Interviewer: The target is a bacterial TfoX N-terminal domain-containing protein, possibly just one domain of it.

Its sequence: MDKAIEGFHDYVMNDVLGDVRGVTSKKMFGGYGIYKNGTIFALIVDNGELYFKVDEELKEKFKKAGSEPFVYTGHKTKKATEMPYWLLPEKVMEDPDELQEWVEDSVAVSKKSKK

The starting minibinder, 69 residues long: QDVDFKGMSYRDLVRYAYEIEPELRAQAKEMFDGGVSPEVIREMVEDAIDDLFAEWREYKRAERAAAAQ

Modelled complex:
């Protein structure tokens, strides 16, 4: 598990986001938070998936692409809660120009909510 | 986590949990700033601590089993 998550993290940081300027990461609760110039915009969770931050408007773009939200299920409570982070479509992950656009969309969402 | 349980007593584990609390609090703040609800964050923190203790118990259980052979 940890080795698979570390490998995916390296792939995301070095290959997927390799040409995106100012990208850093921090370990968070068994996964990673991903930042652009200090603004969090994405998560890598413990199942090796990459999720981008959305608001109500941006989630419609993700829905149209066949995406779905990250759902956190409490280990003891078994309560499932939808997070405001949606799965990055594989097609976008593999298209550098489109990826740049989706990154900027999620960063903009995060900047609005940070205030 | 990269914690080494070898030679760690239950009291050592409790002290370790206290030592990592500031880092967990910093991660909680990052998740809150990232739009995660306080309720989910509380669950994530509690789950992380409970998982740490559960992992320690499994390590100690395995350690005792190996010593008995």
């Amino acid at each position: 598990m940890d080795k698979a998550i570390e490998g995916f993290h390296d792939y995301v940081m070095n290959d997927v986001l390799g040409d995106v300027r100012g990208v850093t990461s921090k370990k968070m609760f068994g996964g990673y938070g991903i930042y652009k110039n200090g603004t969090i915009f994405a998560l890598i969770v413990d199942n090796g998936e990459l999720y981008f931050k959305v608001d109500e408007e941006l989630k419609e773009k993700f829905k149209k692409a066949g995406s779905e939200p990250f759902v956190y299920t409490g280990h003891k409570t078994k309560k499932a809660t939808e997070m405001p982070y949606w799965l990055l479509p594989e097609k976008v992950m593999e298209d550098p120009d489109e990826l740049q656009e989706w990154v900027e969309d999620s960063v903009a969402v995060s900047k609005k909510s940070k205030k | 986590q990269d914690v080494d349980f070898k030679g760690m007593s239950y009291r050592d584990l409790v002290r370790y949990a206290y030592e990592i609390e500031p880092e967990l609090r910093a991660q909680a703040k990052e998740m809150f700033d990232g739009g995660v609800s306080p309720e989910v964050i509380r669950e994530m923190v509690e789950d992380a601590i409970d998982d740490l203790f559960a992992e320690w118990r499994e390590y100690k259980r395995a350690e005792r089993a190996a010593a008995a052979q």

What is the site like?

Designer: Two binder helices and their connecting loop cover the target's Met28, Phe29, Leu43, Tyr72 and Met83, with polar partners such as Lys53, His75 and Thr77 around them. All structures and binding outcomes here are computer predictions, not measurements. Swapped residues are always the binder's, and the partners they touch are the target's. Each step is compared with the reference, the best design so far.

Interviewer: The first step puts glutamate in place of Leu24, which grazes Phe29; methionine in place of Gly34, whose backbone hydrogen-bonds to Lys53 and Tyr85; and lysine in place of Glu43, which bonds to Thr77. True or false: predicted binding weakens.

Designer: True, drastically, and no reliable pose emerges. Methionine may crowd the loop, or lysine may suit Thr77 poorly, but the swaps can't be separated.

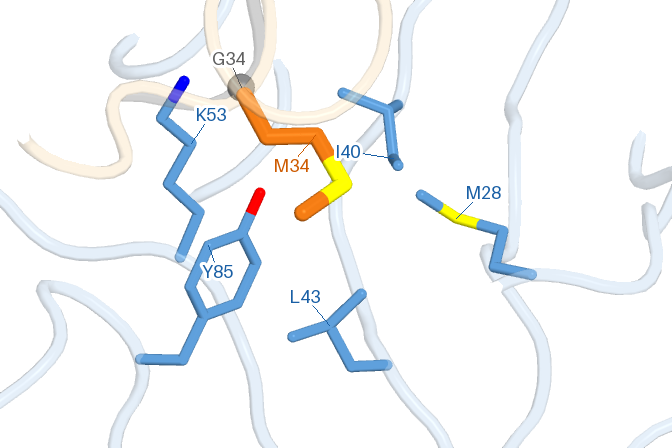
Methionine in place of Gly34 near the target's Lys53 and Tyr85, with the old residue gray, the new orange and the target blue. The close-ups each come from a single predicted structure, whose polar contacts are dashed; the text follows the consensus of the predictions, so the two can differ.

Interviewer: Is asparagine in place of Glu39, which forms a salt bridge with Lys79, bad news?

Designer: No, the prediction is neutral, and the reference stays. Asparagine finds no lasting partner, so that bridge probably contributes little.

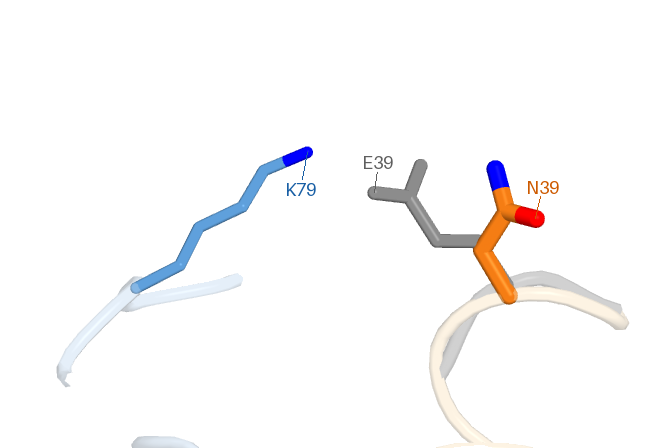
Asparagine in place of Glu39, with the target's Lys79.

Interviewer: Asp47 hydrogen-bonds to Tyr72 and the backbone of His75. Predict how asparagine in its place affects complex formation.

Designer: It is predicted to be disfavoured. Asparagine still touches and bonds to His75, but both original bonds go, as does the binder's Asp51 bond to His75. A charged carboxylate probably accepts those hydrogen bonds better than a neutral amide.

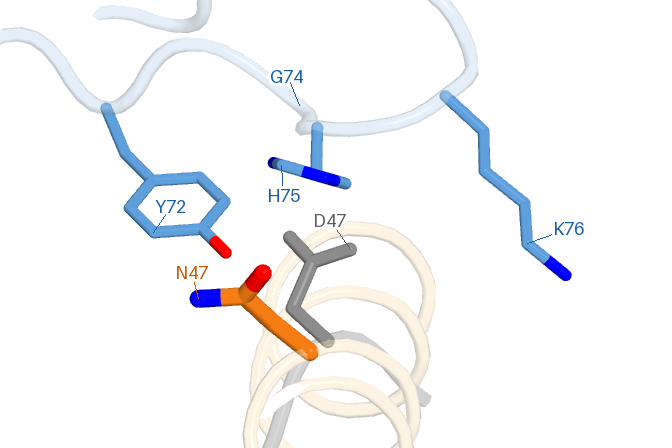
Asparagine in place of Asp47, with the target's Tyr72 and His75.

Interviewer: Take leucine in place of Gln1, which brushes the target's Asp2; serine in place of Gln27, which lies against Met28 and Phe29; and alanine in place of Met44, which contacts Phe29 and Tyr72. Up, down or flat?

Designer: Far down, in the prediction, with no trustworthy pose. Shortening two interface side chains may strip away too much packing.

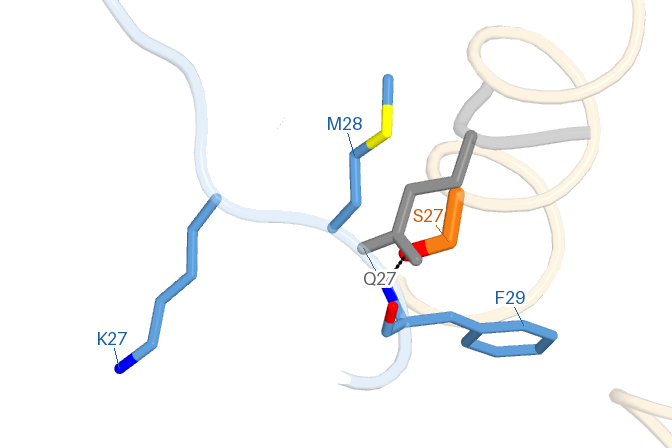
Serine in place of Gln27, with the target's Met28 and Phe29.

Interviewer: Could you check whether leucine in place of Ala28, which only skims Phe29, makes a better binder?

Designer: Yes, it is predicted to be better, and becomes the reference. Leucine itself holds no steady contact, but the pose shifts. The binder's Phe32 now meets Leu43 and Met83, and its Met31 backbone bonds to Tyr85, while its Glu30 loses a salt bridge to Lys26. The benefit seems to come from reseating the binder.

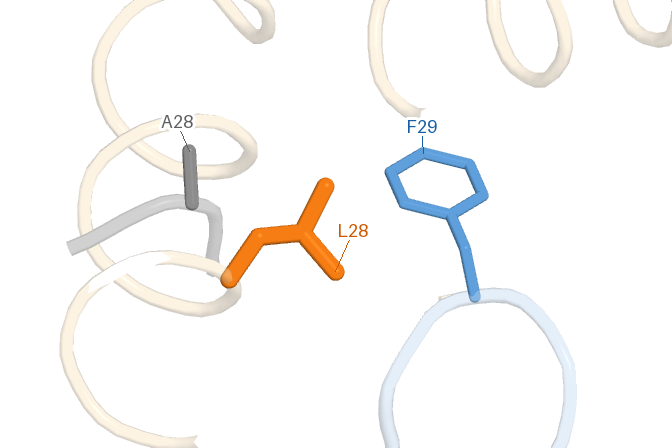
Leucine in place of Ala28, with the target's Phe29.

Interviewer: Next come tyrosine in place of Gln27, which rests on Met28; valine in place of Met44, on Tyr72 and Met83; and leucine in place of Asp51, bonded to His75. True or false: modelled binding weakens.

Designer: True. Tyrosine keeps Met28 and bonds to the Gly33 backbone, but valine doesn't reach Met83 and leucine loses His75. Those losses may outweigh the new bond.

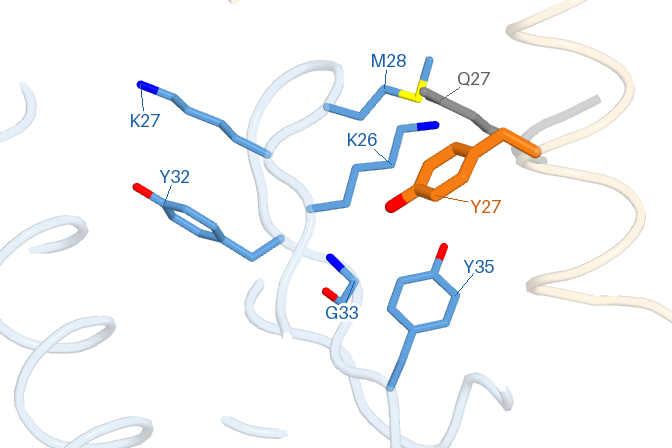
Tyrosine in place of Gln27, with the target's Met28 and Gly33.

Interviewer: Consider leucine in place of Phe32, which contacts Leu43, Met83, Pro84 and Tyr85; serine in place of Gly35, grazing Pro84; and tyrosine in place of Trp56, which has no regular partner. Bad news?

Designer: No, good news: predicted binding rises, and all three carry forward. Leucine keeps Met83 and Pro84, serine settles against Pro84, and Tyr56 stays uninvolved. The binder's Asp33 gains a salt bridge with Lys53 and a hydrogen bond to Ser113, so the altered loop may position that charge better.

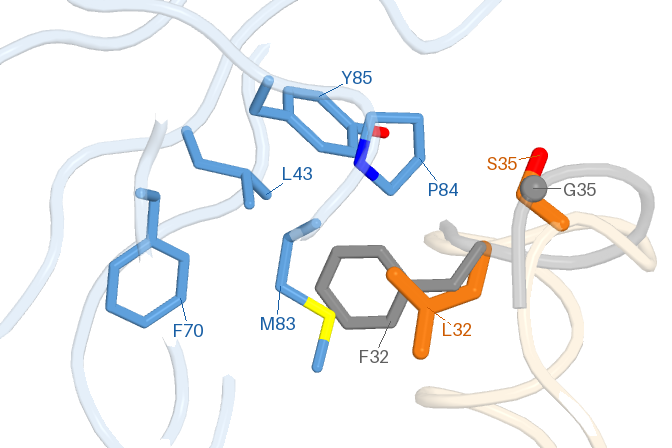
Leucine in place of Phe32 and serine in place of Gly35, with the target's Met83 and Pro84.

Interviewer: Predict the effect of asparagine in place of that Asp33; tyrosine in place of Glu43, which lies on Gly74 and bonds to Thr77; and glutamate in place of Asp47, bonded to Tyr72 and His75.

Designer: The complex is predicted to be strongly disfavoured. Glutamate keeps both bonds, but neutral asparagine loses the Lys53 bridge and tyrosine finds no stable contact. Losing two polar anchors is a plausible cause.

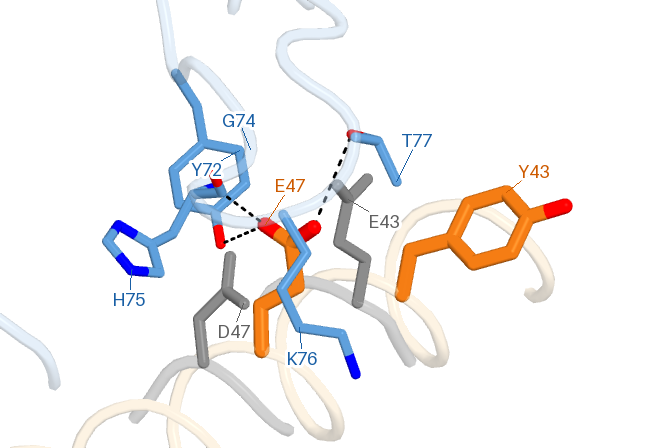
Glutamate in place of Asp47 and tyrosine in place of Glu43, with the target's Tyr72, His75 and Thr77.

Interviewer: Now pair glutamate in place of Asp47 with glutamate in place of Asp33, the Lys53 partner, and isoleucine in place of Val36, which touches Met83. Up, down or flat?

Designer: Sharply down, as modelled. Isoleucine adds Pro84 and Glu47 adds a backbone bond to Lys76, yet Glu33 loses Lys53 and the binder's Glu43 no longer lies against Gly74 and Thr77. The charges are unchanged, so side-chain length may matter too.

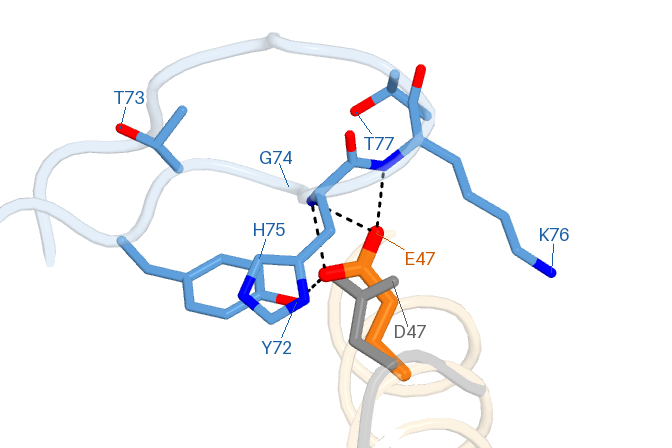
Glutamate in place of Asp47, with the target's Tyr72, His75 and Lys76.

Interviewer: Is the binder better with valine in place of Leu32, which sits on Met83 and Pro84; glutamate in place of Met44, on Tyr72 and Met83; and glutamate in place of Asp51, the His75 partner?

Designer: No, it is predicted to be much poorer. Valine hardly reaches Met83, and Glu51 loses His75. Glu44 bonds to Tyr72 and touches Phe29, but gives up Met83, and a charge among those rings is probably costly.

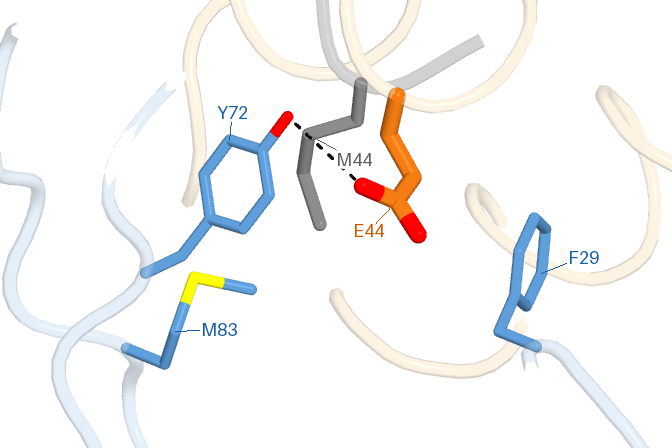
Glutamate in place of Met44, with the target's Phe29, Tyr72 and Met83.

Interviewer: Gln1 and Ala48 now touch Phe29, and Val36 touches Met83. True or false: aspartate in place of Gln1, arginine in place of Val36 and tryptophan in place of Ala48 weaken predicted binding.

Designer: True. Tryptophan keeps Phe29, but arginine leaves Met83 and merely brushes Ser113. Asp1 moves onto Lys27, and the binder's Asp2 loses its salt bridge there. Either loss could be responsible.

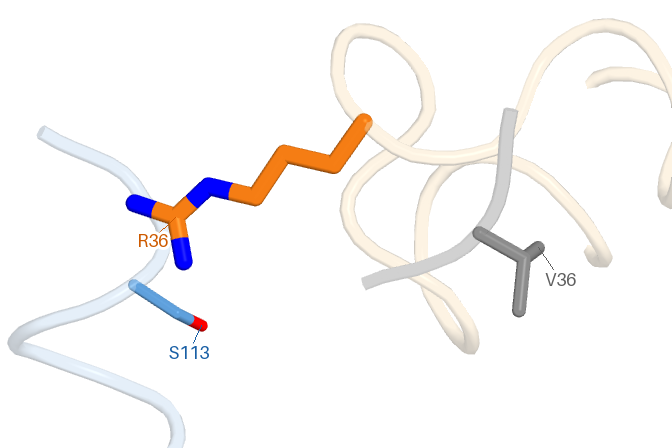
Arginine in place of Val36 near the target's Ser113, with the old binder laid onto the new pose.

Interviewer: What about serine in place of Gln1, still on Phe29, with lysine in place of Ile41 and phenylalanine in place of Tyr59, both without steady partners? Bad news?

Designer: No, predicted binding improves, making this the reference. Serine just grazes Met1, and the other two remain out of contact. The binder even loses its Asp33 bond to Ser113 and its Ser35 contact with Pro84, so the contacts don't explain the gain.

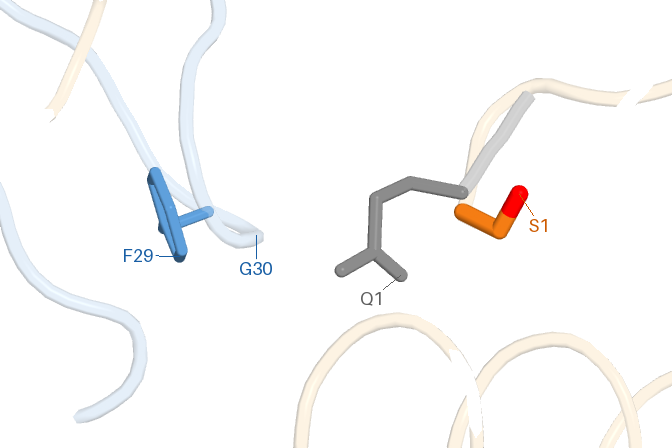
Serine in place of Gln1, with the target's Phe29 and Gly30.

Interviewer: Predict the outcome of isoleucine in place of Ser1, beside Met1; aspartate in place of Glu43, on Gly74 and Thr77; and glycine in place of Asp51, bonded to His75.

Designer: Complex formation is predicted to suffer. Isoleucine only skims Gly30, and the bonds to Thr77 and His75 both go. Aspartate looks too short for position 43, and glycine may also loosen the helix.

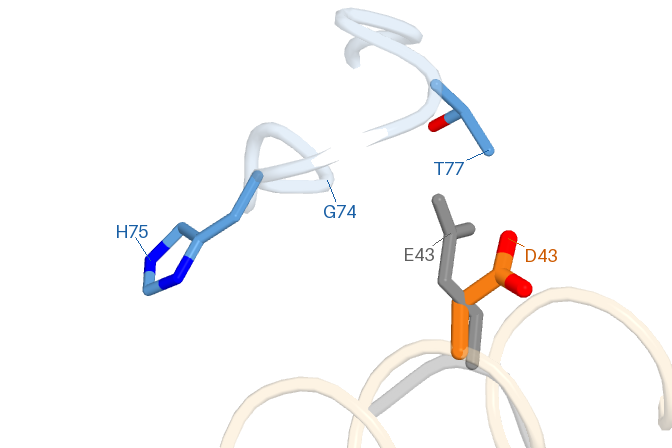
Aspartate in place of Glu43, with the target's Gly74 and Thr77.

Interviewer: Take isoleucine in place of Glu23, which brushes Lys26, and arginine in place of both Tyr18 and Ala62, neither in steady contact. Up, down or flat?

Designer: Flat, by prediction, so the reference stands. None of the new side chains engages the target, which probably explains the tolerance.

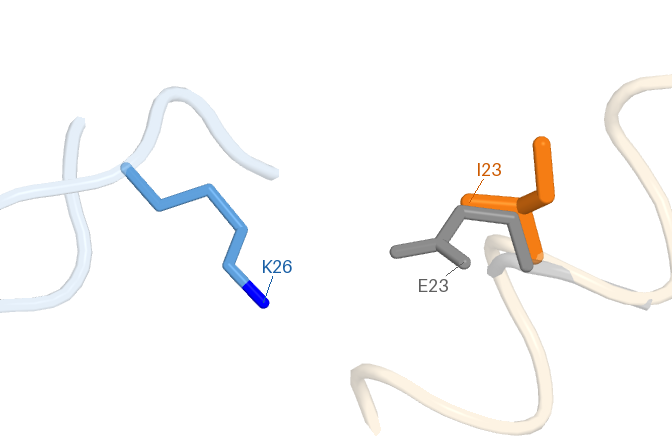
Isoleucine in place of Glu23, with the target's Lys26.

Interviewer: Would the binder be better with asparagine in place of both Ser1, beside Met1, and Asp2, bridged to Lys27, plus proline in place of Asp47, bonded to Tyr72 and His75?

Designer: No, far poorer in the prediction, with no dependable pose. Two interacting charges disappear, and proline may distort the second helix.

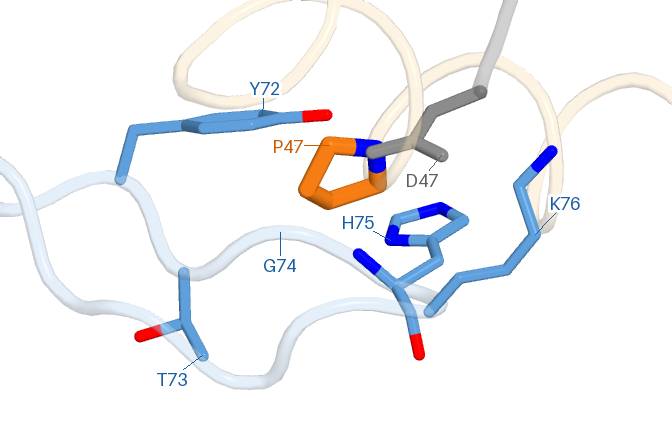
Proline in place of Asp47 near the target's Tyr72 and His75, with the variant laid onto the earlier pose.

Interviewer: Met31 nestles against Met28, Ile40, Leu43 and Tyr85. True or false: alanine in its place weakens modelled binding when combined with isoleucine in place of Val36, on Met83, and asparagine in place of Asp47, on Tyr72 and His75.

Designer: True. Alanine makes backbone bonds to Lys53 and Tyr85 but loses the hydrophobic packing, while isoleucine adds Pro84. Asparagine again loses the His75 backbone bond. It is already unfavourable alone, so alanine's share is uncertain.

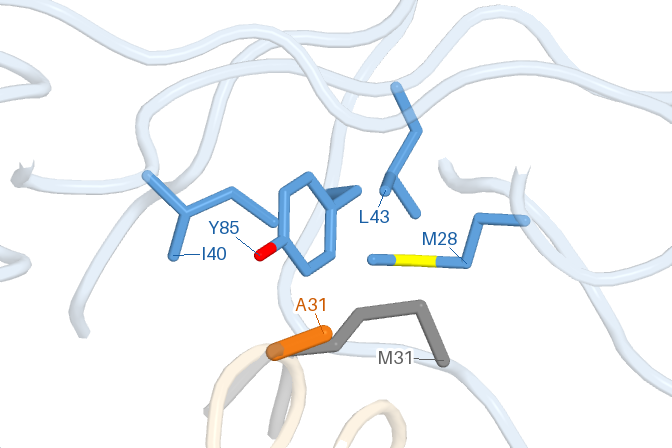
Alanine in place of Met31, with the target's Met28, Ile40, Leu43 and Tyr85.

Interviewer: Is valine in place of Leu13, which has no lasting target contact, bad news?

Designer: No, predicted binding is about the same, and the reference holds. Valine makes no steady contact either, and the binder presumably tolerates this conservative swap.

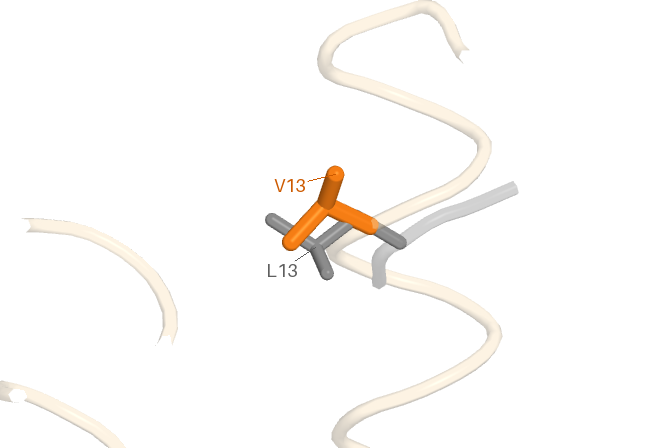
Valine in place of Leu13, with no target residue close enough to draw.

Interviewer: Which design comes out best?

Designer: The one carrying Ser1, Leu28, Leu32, Ser35, Lys41, Tyr56 and Phe59. It is predicted to bind far better than the start, with a confidently modelled interface.

Its sequence: SDVDFKGMSYRDLVRYAYEIEPELRAQLKEMLDGSVSPEVKREMVEDAIDDLFAEYREFKRAERAAAAQ

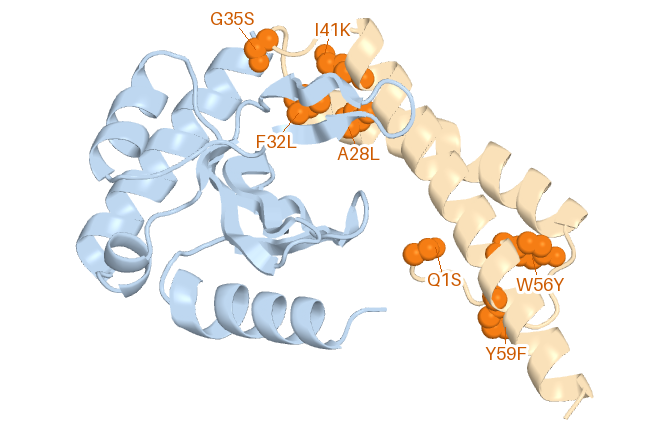
The final complex, with the target pale blue, the binder pale orange and side chains that differ from the start as orange spheres.

Interviewer: What does this target want from a binder?

Designer: The predictions favour a hydrophobic centre. The binder's Met31 covers Met28, Ile40, Leu43 and Tyr85; its Leu32, Val36 and Met44 gather around Met83; and its Leu24, Leu28 and Ala48 meet Phe29 in the final model. Leu28 is the only gain traced to a single swap.

Around that centre, they favour acids of the right length: the binder's Asp47 for Tyr72 and His75, Asp33 for Lys53, Glu43 for Thr77, Asp51 for His75 and Asp2 for Lys27. Only Asp47 is isolated by a swap, so the others are less certain. The predictions argue against neutralising or resizing those acids, putting proline in the helix, and shortening or charging the methionines.